The target is a DUF4065 domain-containing protein from Mycobacteriales.

Target sequence: MASVHDVAAYLVDKFGVLGTMKLEKLAYYSQAWWVARNSVPLFPEHLEAWRMGPVCPELYVCHRRQNFVDSWAWGDVDALTSVEKQHIDAIADVYGAYSGFRLGDMTHQERPWNIAMAKGQNSTIEIEDMRSFFRERDTAGA

Starting nanobody, numbered sequentially along the chain: QVQLVESGGGLVQVGGSLRLSCVVSGSDFSASYVGWYRQAPGKRREMVADISPFGSPKYAGSVKGRFTISRDNAKKTSYLQMNNVKPEDTGVYYCRLKNYDDYWGQGTQVTVSS

Predicted structure:
């Protein structure tokens, strides 16, 4: 099983320079869509509902007080399988053109963040809530 | 301000081909579903095709195998390639952009003639 740090290293390597808020949201969407499609998490580290959107505390402690990062020493891109890399590439294609603030706004319109926030700030975003919402979304149409 | 502008409509012969385009501005295009709908006179607007943010298409049974939906996230554009058109394909074709908000274009007329 990949760690969130391996996912972060892959994302930072892909973008070269990445806003830390955007890193957190891309890691969230990587997990959310993965669990919706595979019924198991991409990484074991938990996510929390913060005011500006989902945050992984394991990532946050490594980038706090920084607005941008250009490397991620805590992860190993070679720990990811080709299928996991393809998944993260697809997430970057869909979400990668948006700012971290815009991505945060998107999460505010989605049940997983809202369910957790209703329990209080920094409450865990449950794997089951991500699975349910994004599975429904994956099968929806326009 | 979100705007969807369809183009490429017009007159096409039965069995012919036509390509519709929907250009989107001011939106979260890449994170949205794009849909194509059509409305014939006196009928309800019906889904023709849609495509997920990840590029997975769905088609109405009446157009499957004849129409192809695609998207180009860099150009914020969706295409509907209409091949082997039939008289029943005549109508106004609307582009729909759907995420948590729902946006429609103005429509482009397609007329299939013999």
């Amino acid at each position: 099983m990949a760690s969130v740090h391996d996912v972060a290293a892959y994302l930072v390597d892909k973008f070269g320079v990445l806003g830390t808020m955007k890193l957190e949201k891309l890691a969230y969407y990587s997990q959310a869509w993965w669990v919706a499609r595979n019924s198991v998490p991409l990484f074991p580290e938990h996510l929390e509902a913060w005011r500006m959107g989902p945050v992984c505390p394991e990532l946050y402690v490594c980038h706090r007080r920084q607005n941008f990062v250009d490397s991620w020493a805590w992860g190993d891109v070679d720990a990811l399988t080709s299928v996991e890399k393809q998944h993260i590439d697809a997430i970057a294609d869909v979400y990668g053109a948006y700012s971290g603030f815009r991505l945060g706004d998107m999460t505010h319109q989605e049940r997983p963040w809202n369910i957790a926030m209703a329990k209080g700030q920094n409450s865990t975003i449950e794997i089951e809530d991500m699975r349910s919402f994004f599975r429904e979304r994956d099968t929806a149409g326009a | 301000q979100v705007q969807l502008v369809e183009s490429g409509g017009g007159l096409v012969q039965v069995g012919g081909s036509l390509r519709l385009s929907c250009v989107v501005s001011g939106s979260d295009f890449s994170a949205s579903y794009v849909g194509w709908y059509r409305q014939a006179p006196g009928k309800r607007r019906e889904m023709v095709a849609d495509i997920s943010p990840f590029g997975s298409p769905k088609y109405a049974g009446s157009v499957k195998g004849r129409f192809t939906i695609s998207r180009d996230n860099a150009k914020k554009t969706s295409y509907l390639q209409m091949n082997n058109v039939k008289p029943e394909d005549t109508g106004v074709y609307y582009c729909r952009l759907k995420n948590y908000d729902d946006y429609w274009g103005q429509g482009t007329q397609v007329t299939v003639s013999s």

All structures and outcomes here come from computation, not measurement.

## Design 1: D28K and Y33E

Incorporating D28K and Y33E is predicted to reduce affinity sharply. In the starting binder, D28 in CDR1 forms a salt bridge with target R102, while Y33 lies against the target's C-terminal G141 and A142. The variant finds no reliable placement. Lysine may repel R102, but either replacement could be responsible.

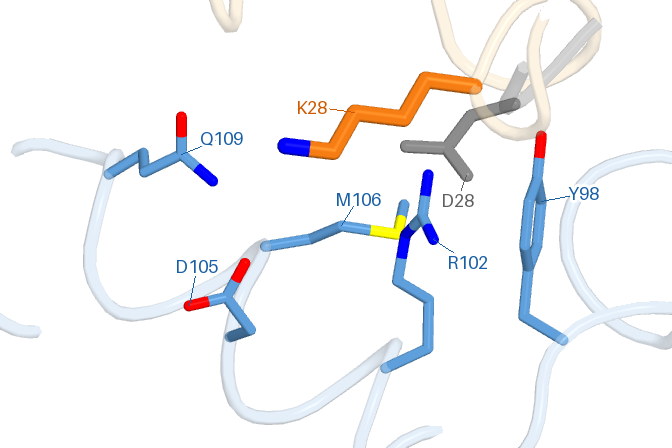
D28K near target Y98, R102 and M106, with the old side chain gray, the new one orange and target residues blue. Each close-up shows one of several predicted models, with close polar atoms joined by dashes; only those that persist from model to model count as bonds in the text.

## Design 2: F54I

For binding the target, F54I presumably makes the binder superior to the incumbent, and it is carried forward. At this CDR2 position, isoleucine keeps phenylalanine's contacts with target W33, R37, A90 and V94 but loses I91. Binder S52 gains a hydrogen bond to target D138 while CDR1 loses some backbone bonds, so the benefit may come from a reseating of the loops.

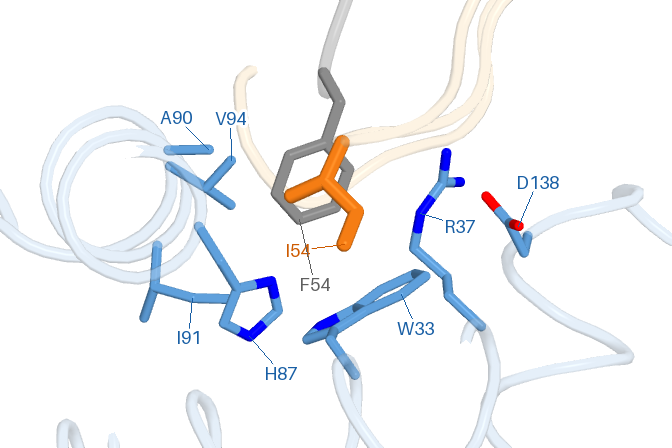
F54I among target W33, R37, A90, I91 and V94.

## Design 3: A31V

In the modelled complex, the A31V variant binds about as favorably as the incumbent and is not kept. Valine in CDR1 retains the backbone hydrogen bond to target R137 and adds packing against V94, Y95 and M106. Binder D28 loses its own contact with M106, which may offset that gain.

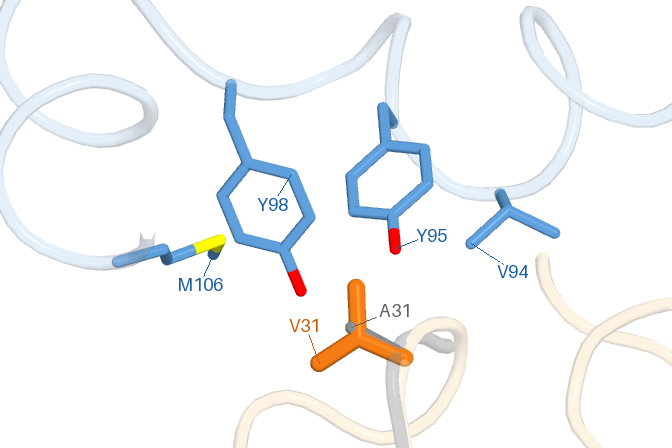
A31V beside target V94, Y95 and M106.

## Design 4: G55K

In the G55K variant, the predicted interaction is greatly weakened. G55 in CDR2 only grazes target R37 and D138, yet lysine here leaves no convincing complex. The loop may need glycine's flexibility, or lack room for a long, positive side chain near R37.

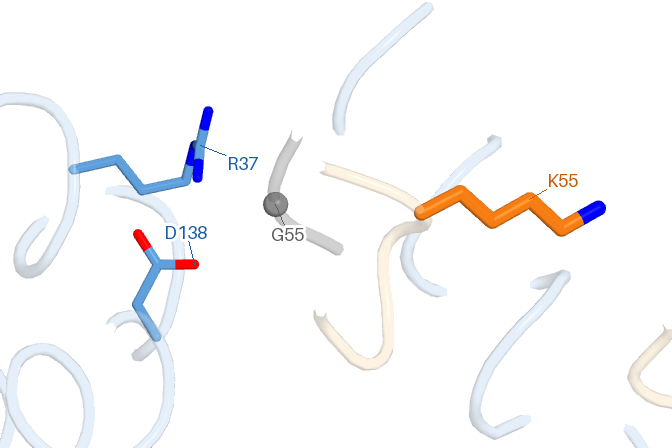
G55K, laid onto the earlier pose, near target R37 and D138.

## Design 5: D28Y

With D28Y, the binder is expected to bind more strongly, and it becomes the incumbent. Tyrosine gives up the salt bridge to target R102 but packs against that arginine and hydrogen-bonds to it, keeping the contacts with Y98 and M106. A broad ring with a polar tip apparently suits this mixed surface better than a short acid.

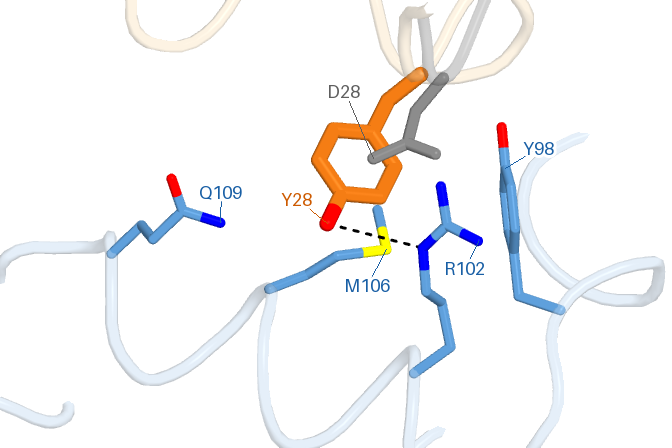
D28Y against target Y98, R102 and M106.

## Design 6: A31V alongside Y28

Carrying A31V, the binder is now predicted to be much weaker than the incumbent. Valine makes the same contacts as alanine, with target Y95 and R137, but binder Y28, Y33 and I54 lose their packing on target R102, G141 and A90, respectively. The extra bulk, tolerated with D28, may be harder to accommodate alongside tyrosine.

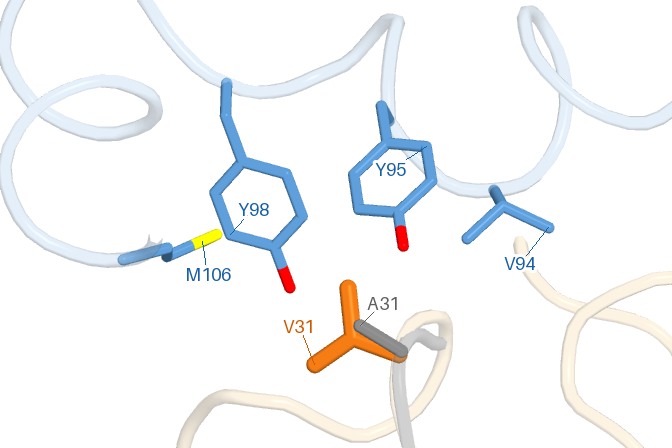
A31V near target V94, Y95, Y98 and M106.

## Design 7: R96L

Incorporating R96L is expected to cut affinity severely. R96 in CDR3 only brushes target G141 in the incumbent's model, but the leucine variant has no dependable binding mode. The starting model has R96 hydrogen-bonding to the target's last residue, A142, so its positive charge may help hold the chain end.

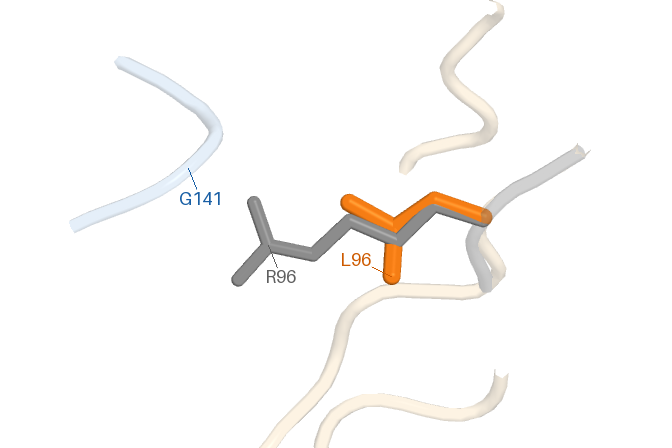
R96L, laid onto the earlier pose, near target G141.

## Design 8: Y28H and S30G

As a partner for the target, the Y28H and S30G variant is presumably far inferior to the incumbent. Histidine hydrogen-bonds to target Y98 and R102 but lacks tyrosine's packing. Glycine removes the serine hydroxyl, and the bonds from position 30 to target Y98 and the V94 backbone disappear. Both losses could matter.

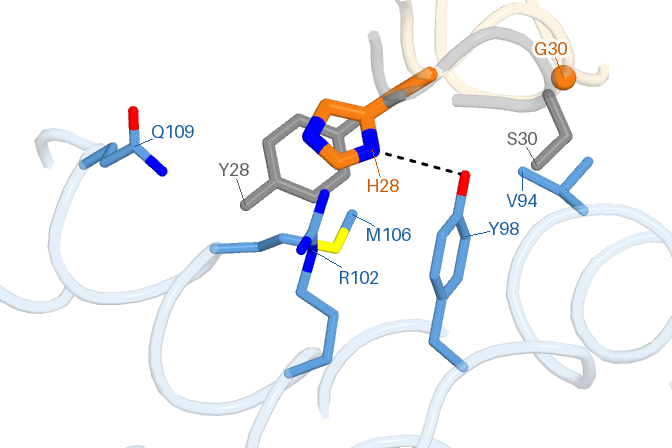
Y28H and S30G near target V94, Y98, R102 and M106.

## Design 9: I54K and Y100D

In the models, the variant with I54K and Y100D binds far less favorably than the incumbent. I54 had rested on target W33, R37 and A90, while Y100 in CDR3 had packed on Q109 and E110 and hydrogen-bonded to the latter. No credible complex emerges. Lysine near R37 and aspartate near E110 each risk charge repulsion, and their effects cannot be separated.

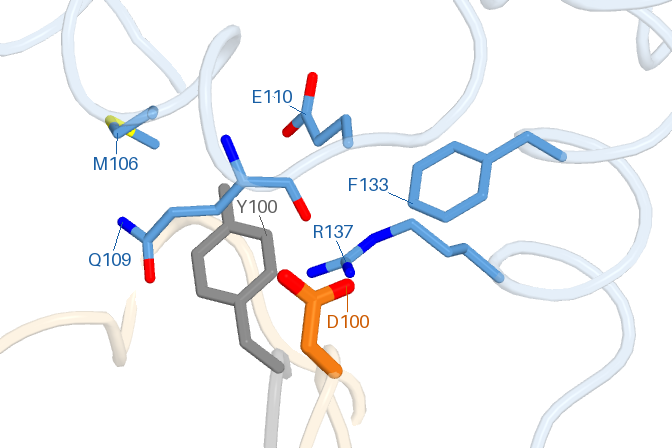
Y100D, laid onto the earlier pose, near target Q109, E110 and R137.

## Design 10: S30W and Y33T

With S30W and Y33T, the computed interaction is much weaker. S30 had hydrogen-bonded to target V94 and Y98, and Y33 had covered A140 and G141. The variant's placement is uncertain. Tryptophan may overfill the serine's site, and threonine may be too short to support the target's tail.

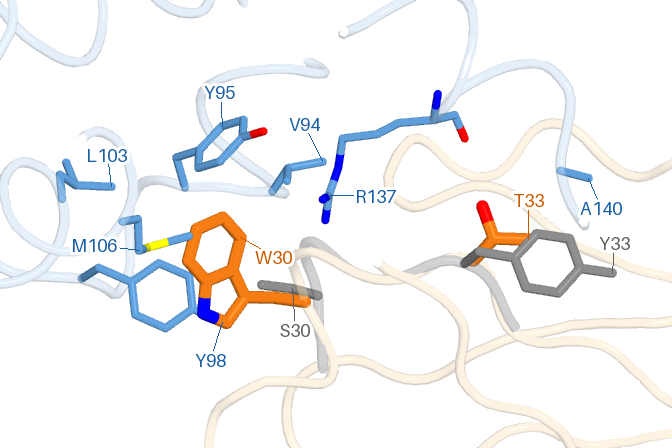
S30W and Y33T, laid onto the earlier pose, near target V94, Y98, R137 and A140.

## Design 11: S30Y and P53Y

If the binder takes S30Y and P53Y, it is predicted to bind far less strongly. Both original residues are compact and touch target V94, and P53 in CDR2 also meets target W33. The variant has no well-defined position on the target. Two large rings may crowd this spot, or losing proline may reshape the loop.

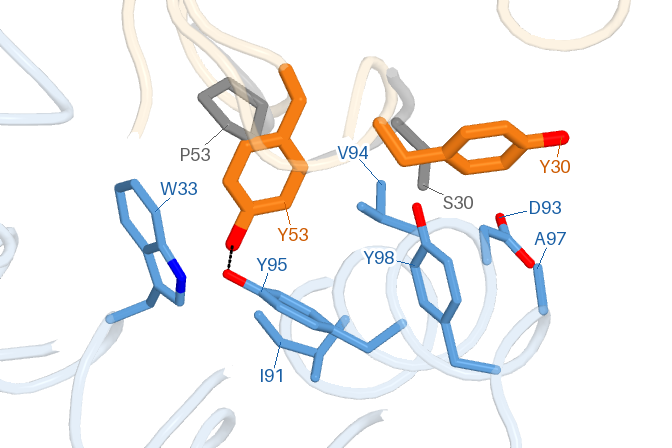
P53Y and S30Y around target W33, V94 and Y98.

## Design 12: F29L

Carrying F29L, the binder is probably much weaker than the incumbent. Either side chain at this CDR1 position makes only glancing contact with target Y98, so direct contacts do not explain the result. Binder P53 and I54 lose packing on target V94 and A90, suggesting that phenylalanine supports the loops from within.

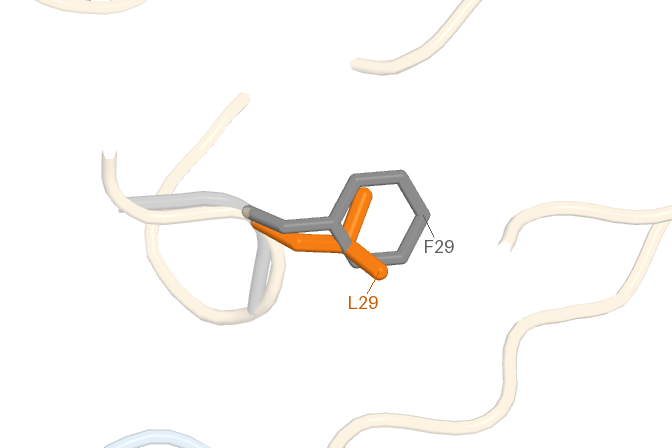
F29L, with no target residue close enough to be drawn.

## Design 13: I54W and D101G

Incorporating I54W and D101G is predicted to boost affinity, and both are carried forward. Tryptophan keeps the contacts with target W33, R37 and A90 and extends to I91 and V94, covering more of this largely hydrophobic helical patch. In CDR1, Y28 gains a hydrogen bond to target D105, and F29 and S30 gain backbone bonds to Y98. Position 101 in CDR3 has no consistent target contact before or after, but it could affect loop shape, so tryptophan cannot take sole credit.

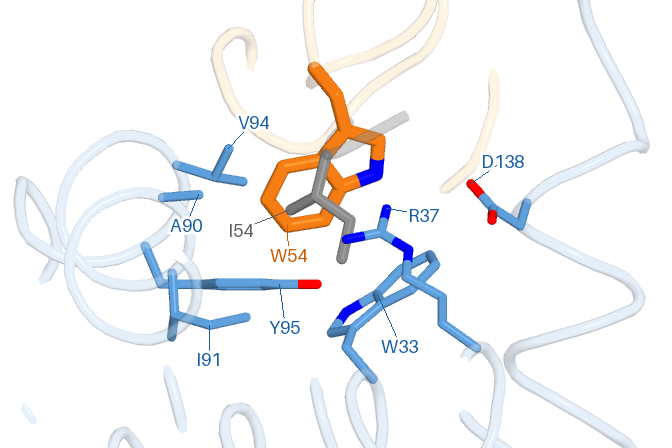
I54W among target W33, R37, A90, I91 and V94.

## Design 14: K98H

In terms of binding, K98H presumably makes the binder inferior to the incumbent. K98 in CDR3 packs on target A142, whereas histidine only skims A140. Binder R96 and framework Y37 also lose their hydrogen bonds to A142. The longer, positively charged lysine seems to help seat the target's C-terminus.

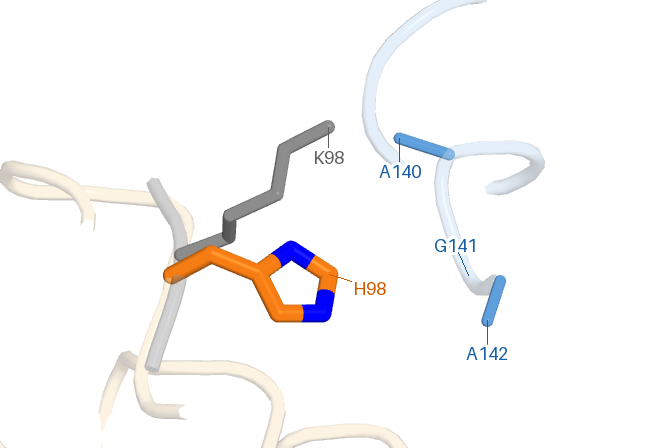
K98H near target A140, G141 and A142.

## Design 15: Y28I and W54F

In the modelled complex, the variant with Y28I and W54F binds much less favorably than the incumbent. Isoleucine still packs on target Y98, R102 and M106 but cannot hydrogen-bond to D105, while phenylalanine touches the same residues as tryptophan. Binder Y33, Y37 and D50 all lose hold of target A142, a distant change that the local contacts do not explain.

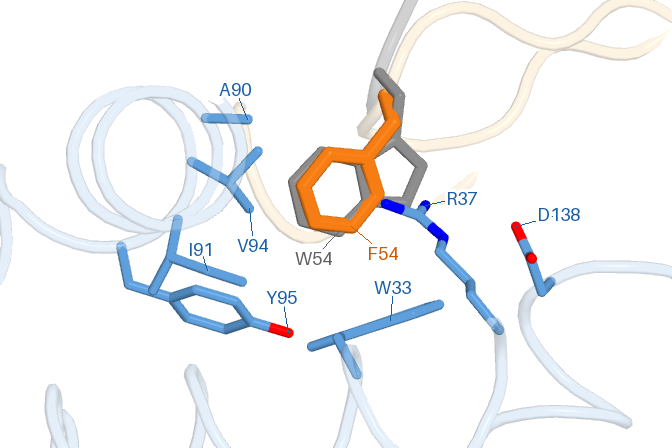
W54F among target W33, R37, A90, I91 and V94.

## Design 16: Y28D and N99Y

In the variant with Y28D and N99Y, the predicted interaction is greatly weakened. Aspartate restores the salt bridge to target R102 but gives up M106 and D105. Tyrosine at 99 in CDR3 still packs on target R137, without the backbone hydrogen bond, and the grip on A142 loosens. Design 5 suggests that Y28D costs something, but N99Y's share is unknown.

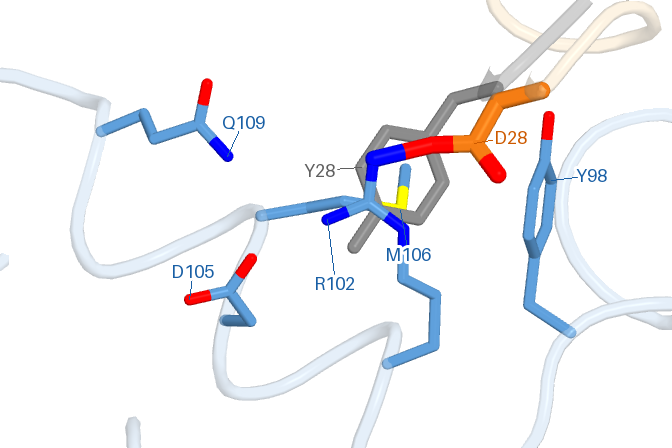
Y28D near target Y98, R102, D105 and M106.

## Design 17: D50L

If the binder takes D50L, it is expected to bind less strongly. D50 in CDR2 packs on target G141 and A142 and hydrogen-bonds to the A142 backbone. Leucine keeps only the G141 contact, and binder Y37 and R96 lose their bonds to A142 too. Aspartate probably helps organize a polar network that leucine cannot join.

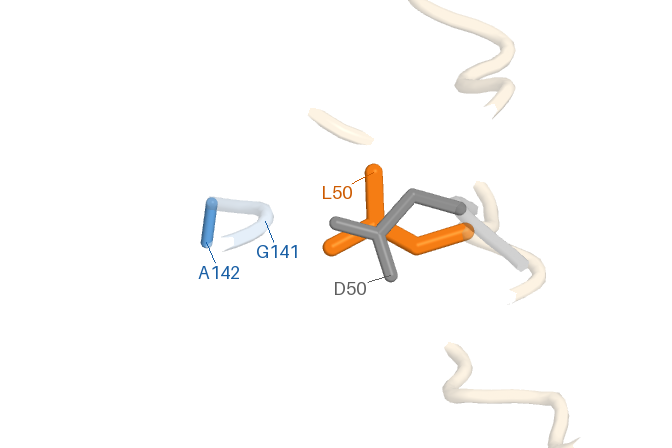
D50L beside target G141 and A142.

## What the target wants

The best overall is design 13, which differs from the start by D28Y, F54W and D101G. It has a confidently modelled interface and is predicted to bind far better than the starting nanobody.

Final sequence: QVQLVESGGGLVQVGGSLRLSCVVSGSYFSASYVGWYRQAPGKRREMVADISPWGSPKYAGSVKGRFTISRDNAKKTSYLQMNNVKPEDTGVYYCRLKNYGDYWGQGTQVTVSS

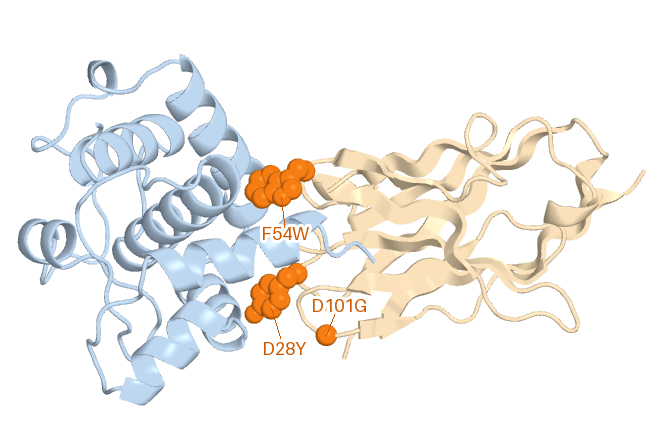
The final complex, with the target pale blue, the binder pale orange and the side chains that differ from the start as orange spheres.

The predictions favor two anchors. Binder position 54 wants a hydrophobic side chain against target W33, R37, A90, I91 and V94, with tryptophan, tested alongside D101G, faring best. Position 28 wants tyrosine, which packs on target Y98, R102 and M106 while offering a hydrogen bond. Around them, the models favor small residues at binder 30 and 31, with P53, G55 and the apparently structural F29 left intact.

The target's tail is cradled by binder Y33, Y37, D50, R96 and K98, a set of aromatic, polar and charged side chains, while N99 and Y100 hold target R137 and E110. The predictions argue against leucine at 50 or 96, histidine at 98, added bulk near target V94 at 30, 31 or 53, and probably like charges facing target R37, R102 or E110, though the evidence on bulk and charge comes mostly from paired replacements.